Scientist: The target is a TfoX family protein from Sphingobacterium: MAYNNELVNRVRERLSLEDNMEVEEKKMFSGLSFLVNGKMCINISHDNLMCRYNAELEDEVSGKKGFLPMMMKGKQLKGYCYVEPSGFQKSDDFEYWIKTCLDYNPSAKASKKKM
The starting minibinder is: SEDERELRQFKRVVEEVAAGEEGPEHIAIKNRLLRVRSFDEAMRILEEDPSAVVLVGQAARIAEAEERARRARQ

Colleague: All structures and binding effects here are model predictions, so experiments might show something different.

Scientist: What does aspartate in place of the binder's Glu47 do? The glutamate only grazes target Lys109.

Colleague: It is predicted to be harmless. Asp47 forms a backbone hydrogen bond to Lys109, and binder Pro50 meets that lysine too, without evident benefit. The starting design remains the template, the best design so far.

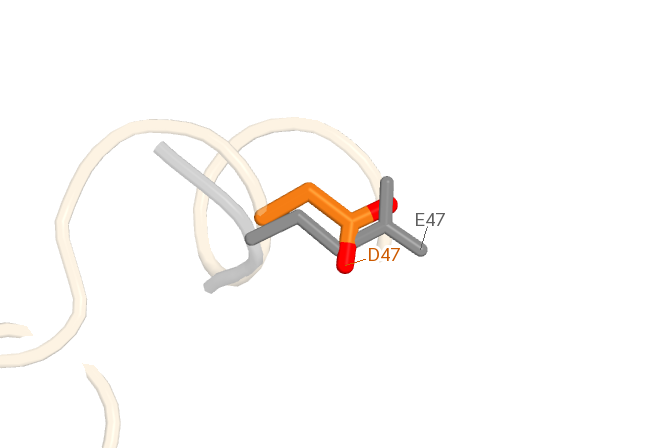
Aspartate in place of Glu47, with the old side chain gray, the new orange, and target residues, blue when present, too distant to draw. Dashes in these pictures mark polar contacts in a single prediction; the text follows the consensus of the predictions, so the two can differ.

Scientist: And tryptophan in place of Pro50, which rests against target Arg52?

Colleague: That variant is predicted to bind worse. Trp50 contacts target Met40 instead, and binder Glu25 loses its salt bridge to target Lys26. The bulky ring may shift the docking.

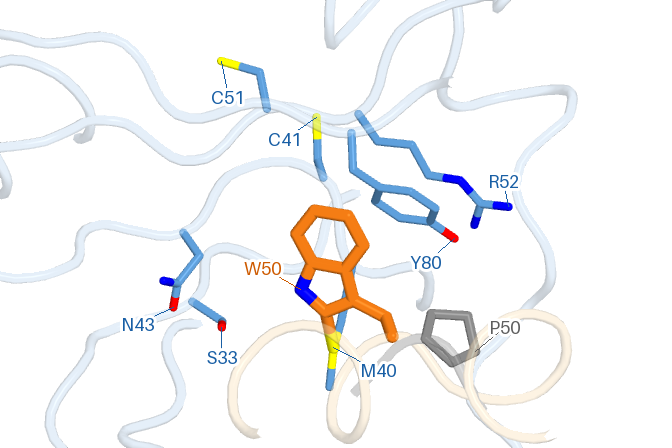
Tryptophan in place of Pro50, near target Met40, Arg52 and Tyr80.

Scientist: Take glutamine in place of both Glu21 and Arg32, with leucine in place of Val54. On the target, Glu21 touches Phe29, Arg32 nears the like-charged Lys112, and Val54 meets Met28, Phe29 and Met40.

Colleague: Predicted binding is about the same, so the template stays. Gln21 keeps Phe29, Gln32 has no stable contact, and Leu54 meets target Met28, Asn43 and Met50. Any relief of charge repulsion may be small or offset.

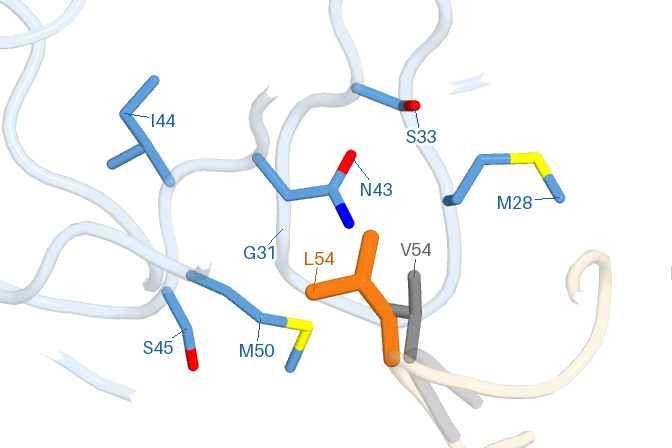
Leucine in place of Val54, near target Met28, Asn43 and Met50.

Scientist: What about leucine in place of His26, which lies in helix 2 against target Met28 and Phe29?

Colleague: It is predicted to improve binding, and this variant becomes the template. Leu26 keeps both partners, while binder Leu46 gains target Met72 and binder Ser51 gains Met28. Leucine probably suits these greasy neighbours better than polar histidine.

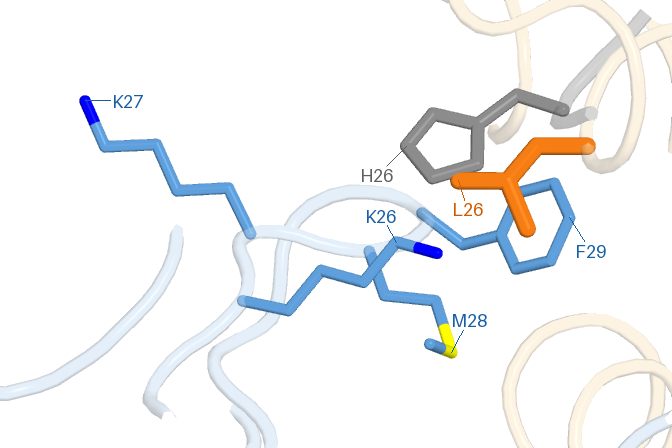
Leucine in place of His26, beside target Met28 and Phe29.

Scientist: And asparagine in place of Asp49, a loop residue brushing target Ser111 and Lys112?

Colleague: The mutation is predicted to be harmless, but is not kept. Asn49 has no lasting target contact, suggesting that the charge here matters little.

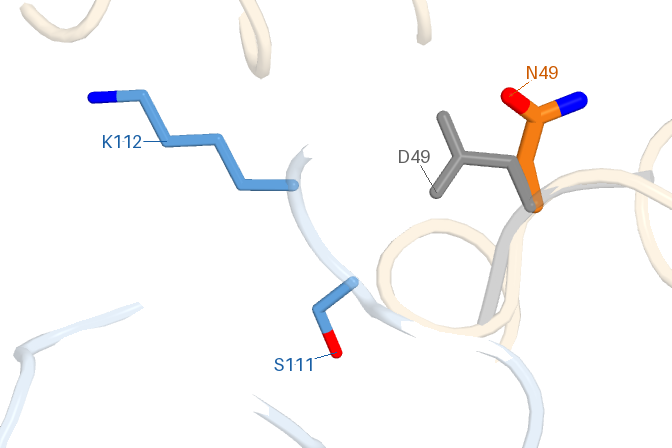
Asparagine in place of Asp49, near target Ser111 and Lys112.

Scientist: Consider isoleucine in place of both Ala18 and Glu21, plus tryptophan in place of Glu47. Ala18 touches target Phe29, Glu21 hydrogen-bonds to its backbone, and Glu47 skims target Lys109.

Colleague: Together they are predicted to impair binding severely. The binder cannot be placed reliably, so no contacts explain it. Isoleucine's side chain cannot supply Glu21's hydrogen bond, which may contribute.

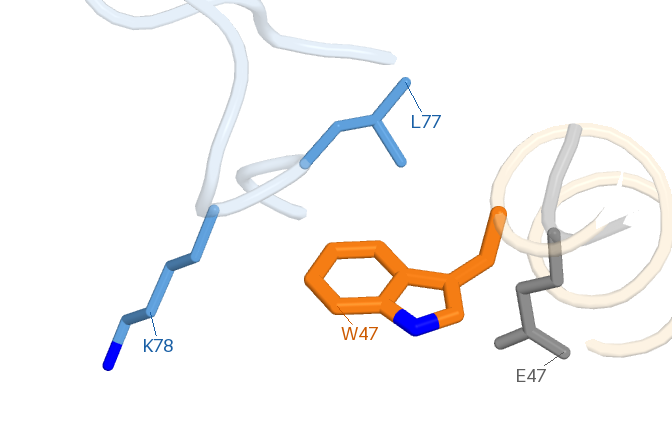
Tryptophan in place of Glu47, with target Leu77 and Lys78.

Scientist: How about tryptophan in place of both Pro24 and Leu26, with tyrosine in place of Arg61? Pro24 has no regular partner, Leu26 meets target Met28 and Phe29, and Arg61 leans on target Tyr82.

Colleague: This variant is far inferior by the score. Trp24 reaches target Lys114 and Trp26 keeps the leucine's partners, but Tyr61 leaves Tyr82 and only grazes target Leu68. Binder Ser51 also loses its contacts. Crowding or lost packing could be responsible.

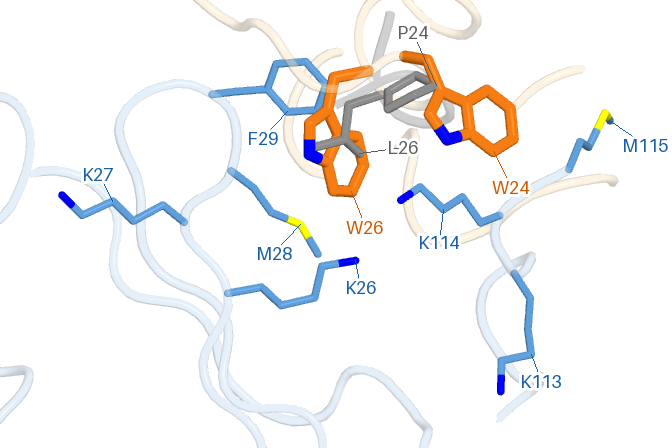
Tryptophan in place of Leu26 and Pro24, near target Met28, Phe29 and Lys114.

Scientist: What of phenylalanine alone in place of Glu21, the loop residue bonded to target Phe29's backbone?

Colleague: It is predicted to be very harmful. Phe21 lies against target Phe29 and Ser30, but the hydrogen bond disappears, as do binder Gln58's bonds to target Phe29 and Tyr82. Nonpolar contact apparently cannot replace those polar links.

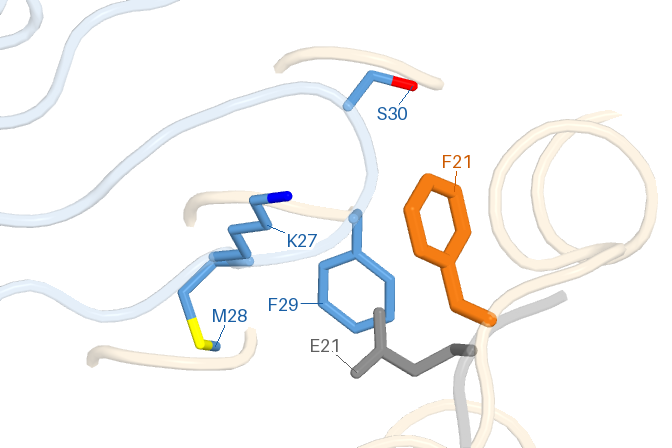
Phenylalanine in place of Glu21, beside target Phe29 and Ser30.

Scientist: And methionine in place of Gln58, which makes those bonds from helix 4?

Colleague: The score is essentially level, and the template stays. Met58 retains the backbone bond to target Tyr82 and swaps the Phe29 bond for packing, perhaps an even trade.

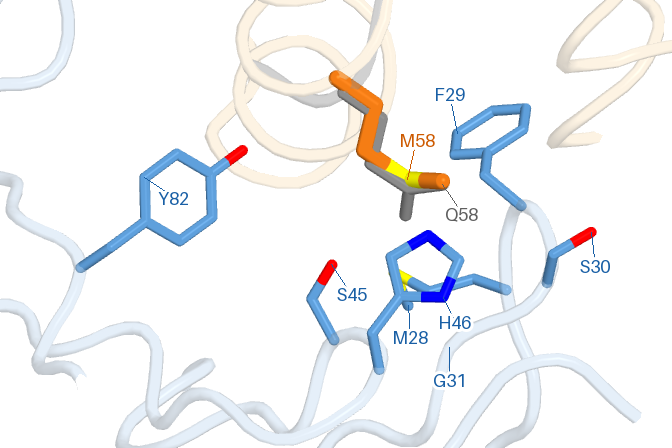
Methionine in place of Gln58, near target Phe29 and Tyr82.

Scientist: Suppose we have serine in place of Leu26, isoleucine in place of Gly57 and threonine in place of Gln58. Leu26 covers target Met28 and Phe29, the other two make backbone bonds to target Tyr82, and Gln58 also bonds to Phe29.

Colleague: That is predicted to diminish binding sharply, and no trustworthy arrangement emerges. Lost nonpolar surface at binder position 26 or crowding at 57 is plausible, but neither is isolated.

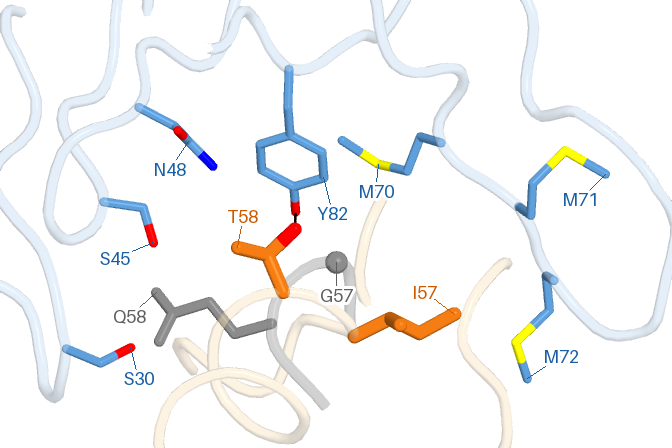
Threonine in place of Gln58 and isoleucine in place of Gly57, with target Ser30, Met70 and Tyr82.

Scientist: What happens with valine in place of Asp3, lysine in place of Phe39 and tyrosine in place of Leu46? On the target, Asp3 forms a salt bridge with Lys73, Phe39 touches Met72 and Lys73, and Leu46 touches Met72 and Leu77.

Colleague: The variant is predicted to bind much worse. The salt bridge goes, Tyr46 keeps only Leu77, and Lys39 retains both partners. A positive charge beside Lys73 and poorer cover of Met72 may both cost.

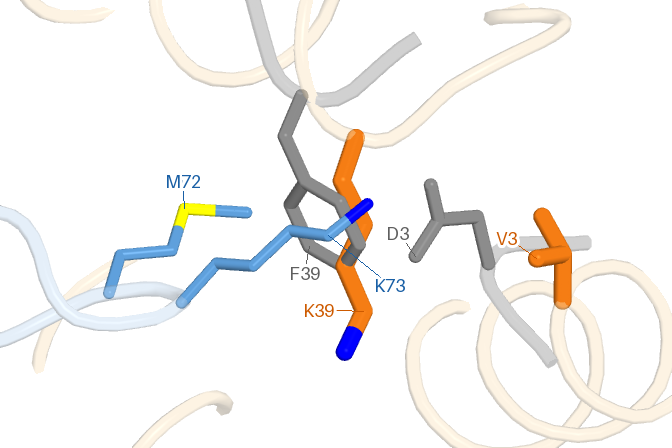
Lysine in place of Phe39 and valine in place of Asp3, with target Met72 and Lys73.

Scientist: And glutamate in place of Asp3, phenylalanine in place of Ser51 and lysine in place of Gln58? Their target partners are Lys73 for Asp3, Met28 and Ser111 for Ser51, and Phe29 and Tyr82 for Gln58.

Colleague: These are predicted to boost binding, and all enter the template. Glu3 loses the salt bridge, but Phe51 nestles against target Lys26, Met28, Leu35, Met40 and Ser111. Lys58 hydrogen-bonds to the target backbone at Phe29 and Ser30, touches Ser45 and keeps the Tyr82 bond. Filling a largely hydrophobic patch and satisfying backbone carbonyls could both help, though the credit cannot be divided.

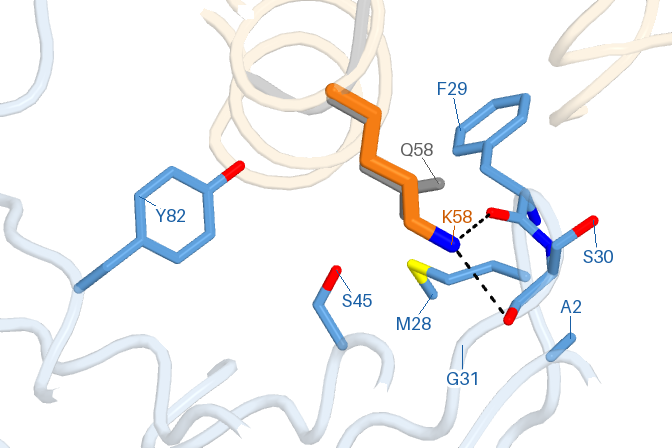
Lysine in place of Gln58, near target Phe29, Ser30, Ser45 and Tyr82.

Scientist: Now take valine in place of both Phe10 and Gly57, with asparagine in place of Phe51. Phe10 meets target Met72, Gly57 bonds to target Tyr82, and Phe51 occupies that patch.

Colleague: By the score it is greatly inferior, with no dependable docking to interpret. Small, polar asparagine probably suits the patch poorly, but either valine may share the blame.

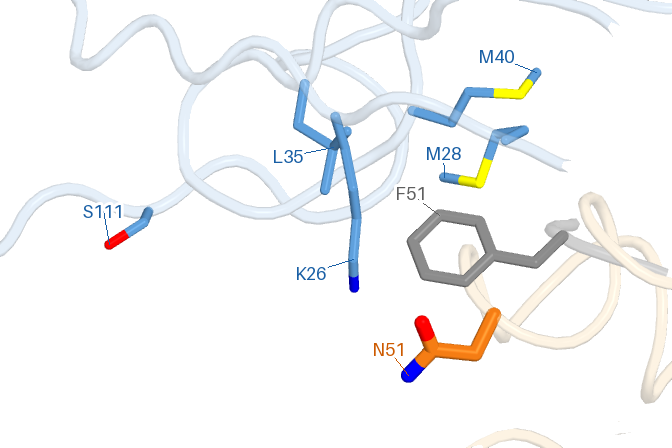
Asparagine in place of Phe51, with target Met28, Leu35 and Met40.

Scientist: What about arginine in place of Leu55, which sits against target Phe29?

Colleague: That alone is predicted to be highly harmful, leaving the binder's placement uncertain. A long, charged side chain likely disrupts the nonpolar packing around Phe29.

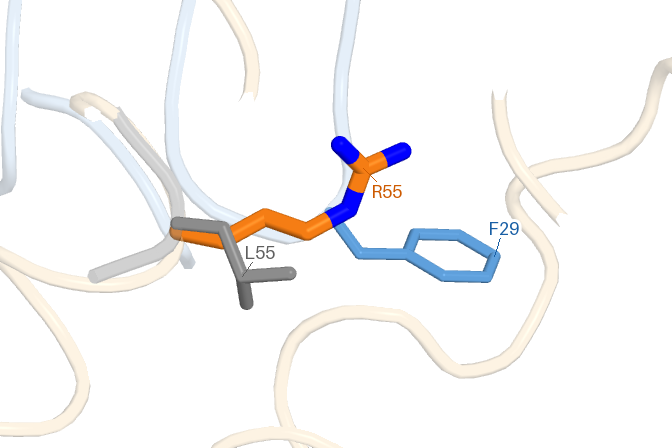
Arginine in place of Leu55, beside target Phe29.

Scientist: And methionine in place of Ala42, phenylalanine in place of Met43 and valine in place of Gly57? On the target, Ala42 touches Met72, Met43 touches Met72 and Lys75, and Gly57 bonds to Tyr82.

Colleague: The combination is predicted to impair binding. Met42 and Phe43 keep those partners, and Phe43 adds target Leu77. Val57 presses on target Met70 and Tyr82 without the backbone bond, so its bulk may prevent close approach.

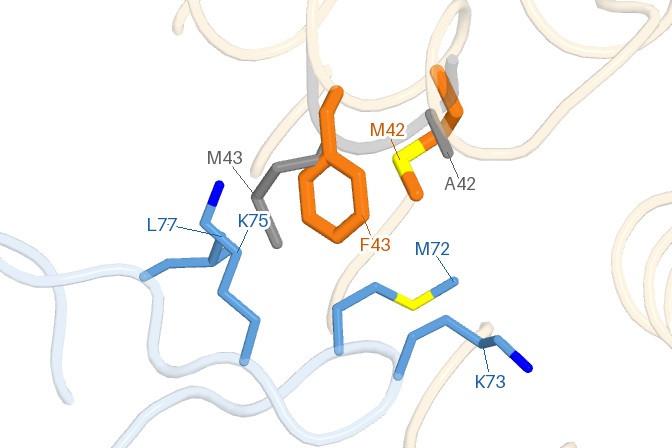
Phenylalanine in place of Met43 and methionine in place of Ala42, near target Met72, Lys75 and Leu77.

Scientist: How does arginine in place of Met43 fare, in helix 3 beside target Met72 and Lys75?

Colleague: It is predicted to be harmless, and the template is unchanged. Arg43 loses Lys75 but keeps Met72, perhaps through the nonpolar stem of its side chain.

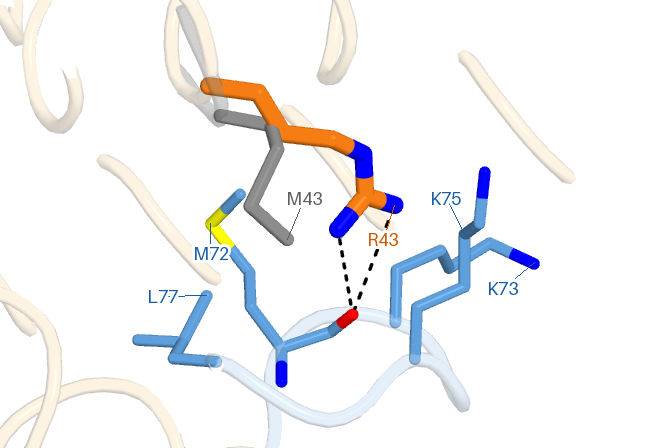
Arginine in place of Met43, near target Met72 and Lys75.

Scientist: Consider asparagine in place of Ala28, tyrosine in place of Val54 and phenylalanine in place of Gly57. Ala28 has no consistent contact, Val54 meets target Met28, Phe29, Met40, Asn43 and Met50, and Gly57 bonds to target Tyr82.

Colleague: This variant is predicted to bind far worse. Asn28 stays unengaged, Tyr54 hydrogen-bonds to the target backbone at Leu32 and Ile44, and Phe57 trades the Tyr82 bond for target Met70, Met71, Met72 and Leu77. Despite the new contacts, the rings may be too large for this closely fitting face.

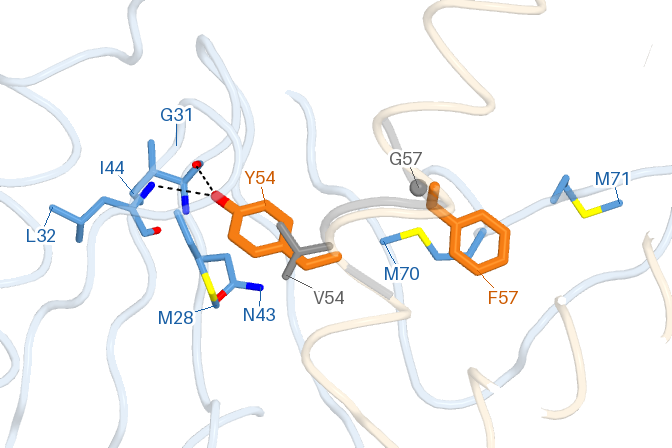
Tyrosine in place of Val54 and phenylalanine in place of Gly57, near target Leu32, Ile44 and Met70.

Scientist: Which design is best overall?

Colleague: The one with glutamate in place of Asp3, leucine in place of His26, phenylalanine in place of Ser51 and lysine in place of Gln58. It is predicted to bind far better than the start, with a confidently modelled interface: SEEERELRQFKRVVEEVAAGEEGPELIAIKNRLLRVRSFDEAMRILEEDPFAVVLVGKAARIAEAEERARRARQ

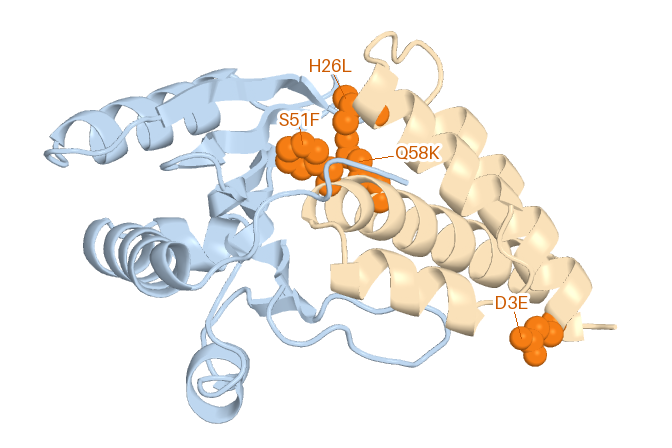
The final complex, with the target pale blue, the binder pale orange and side chains that differ from the start as orange spheres.

Scientist: What does this target want from a binder?

Colleague: The predictions favor nonpolar cover of two target regions. Around Met28, Phe29 and Met40, the binder supplies leucines at 26 and 55, an aromatic ring at 51 and a modest aliphatic residue at 54. Around Met72 and Leu77, it supplies Phe10, Phe39 and Leu46. They also favor hydrogen bonds to the target's Phe29 loop from binder Glu21 and Lys58, and a small Gly57 beside target Tyr82.

Binder positions 43, 47, 49 and 58 tolerate some change. The predictions argue against arginine at 55, tryptophan at 50 and hydrophobic residues at 21. Bulk at 57 also looks unfavorable, although it appears only alongside other mutations.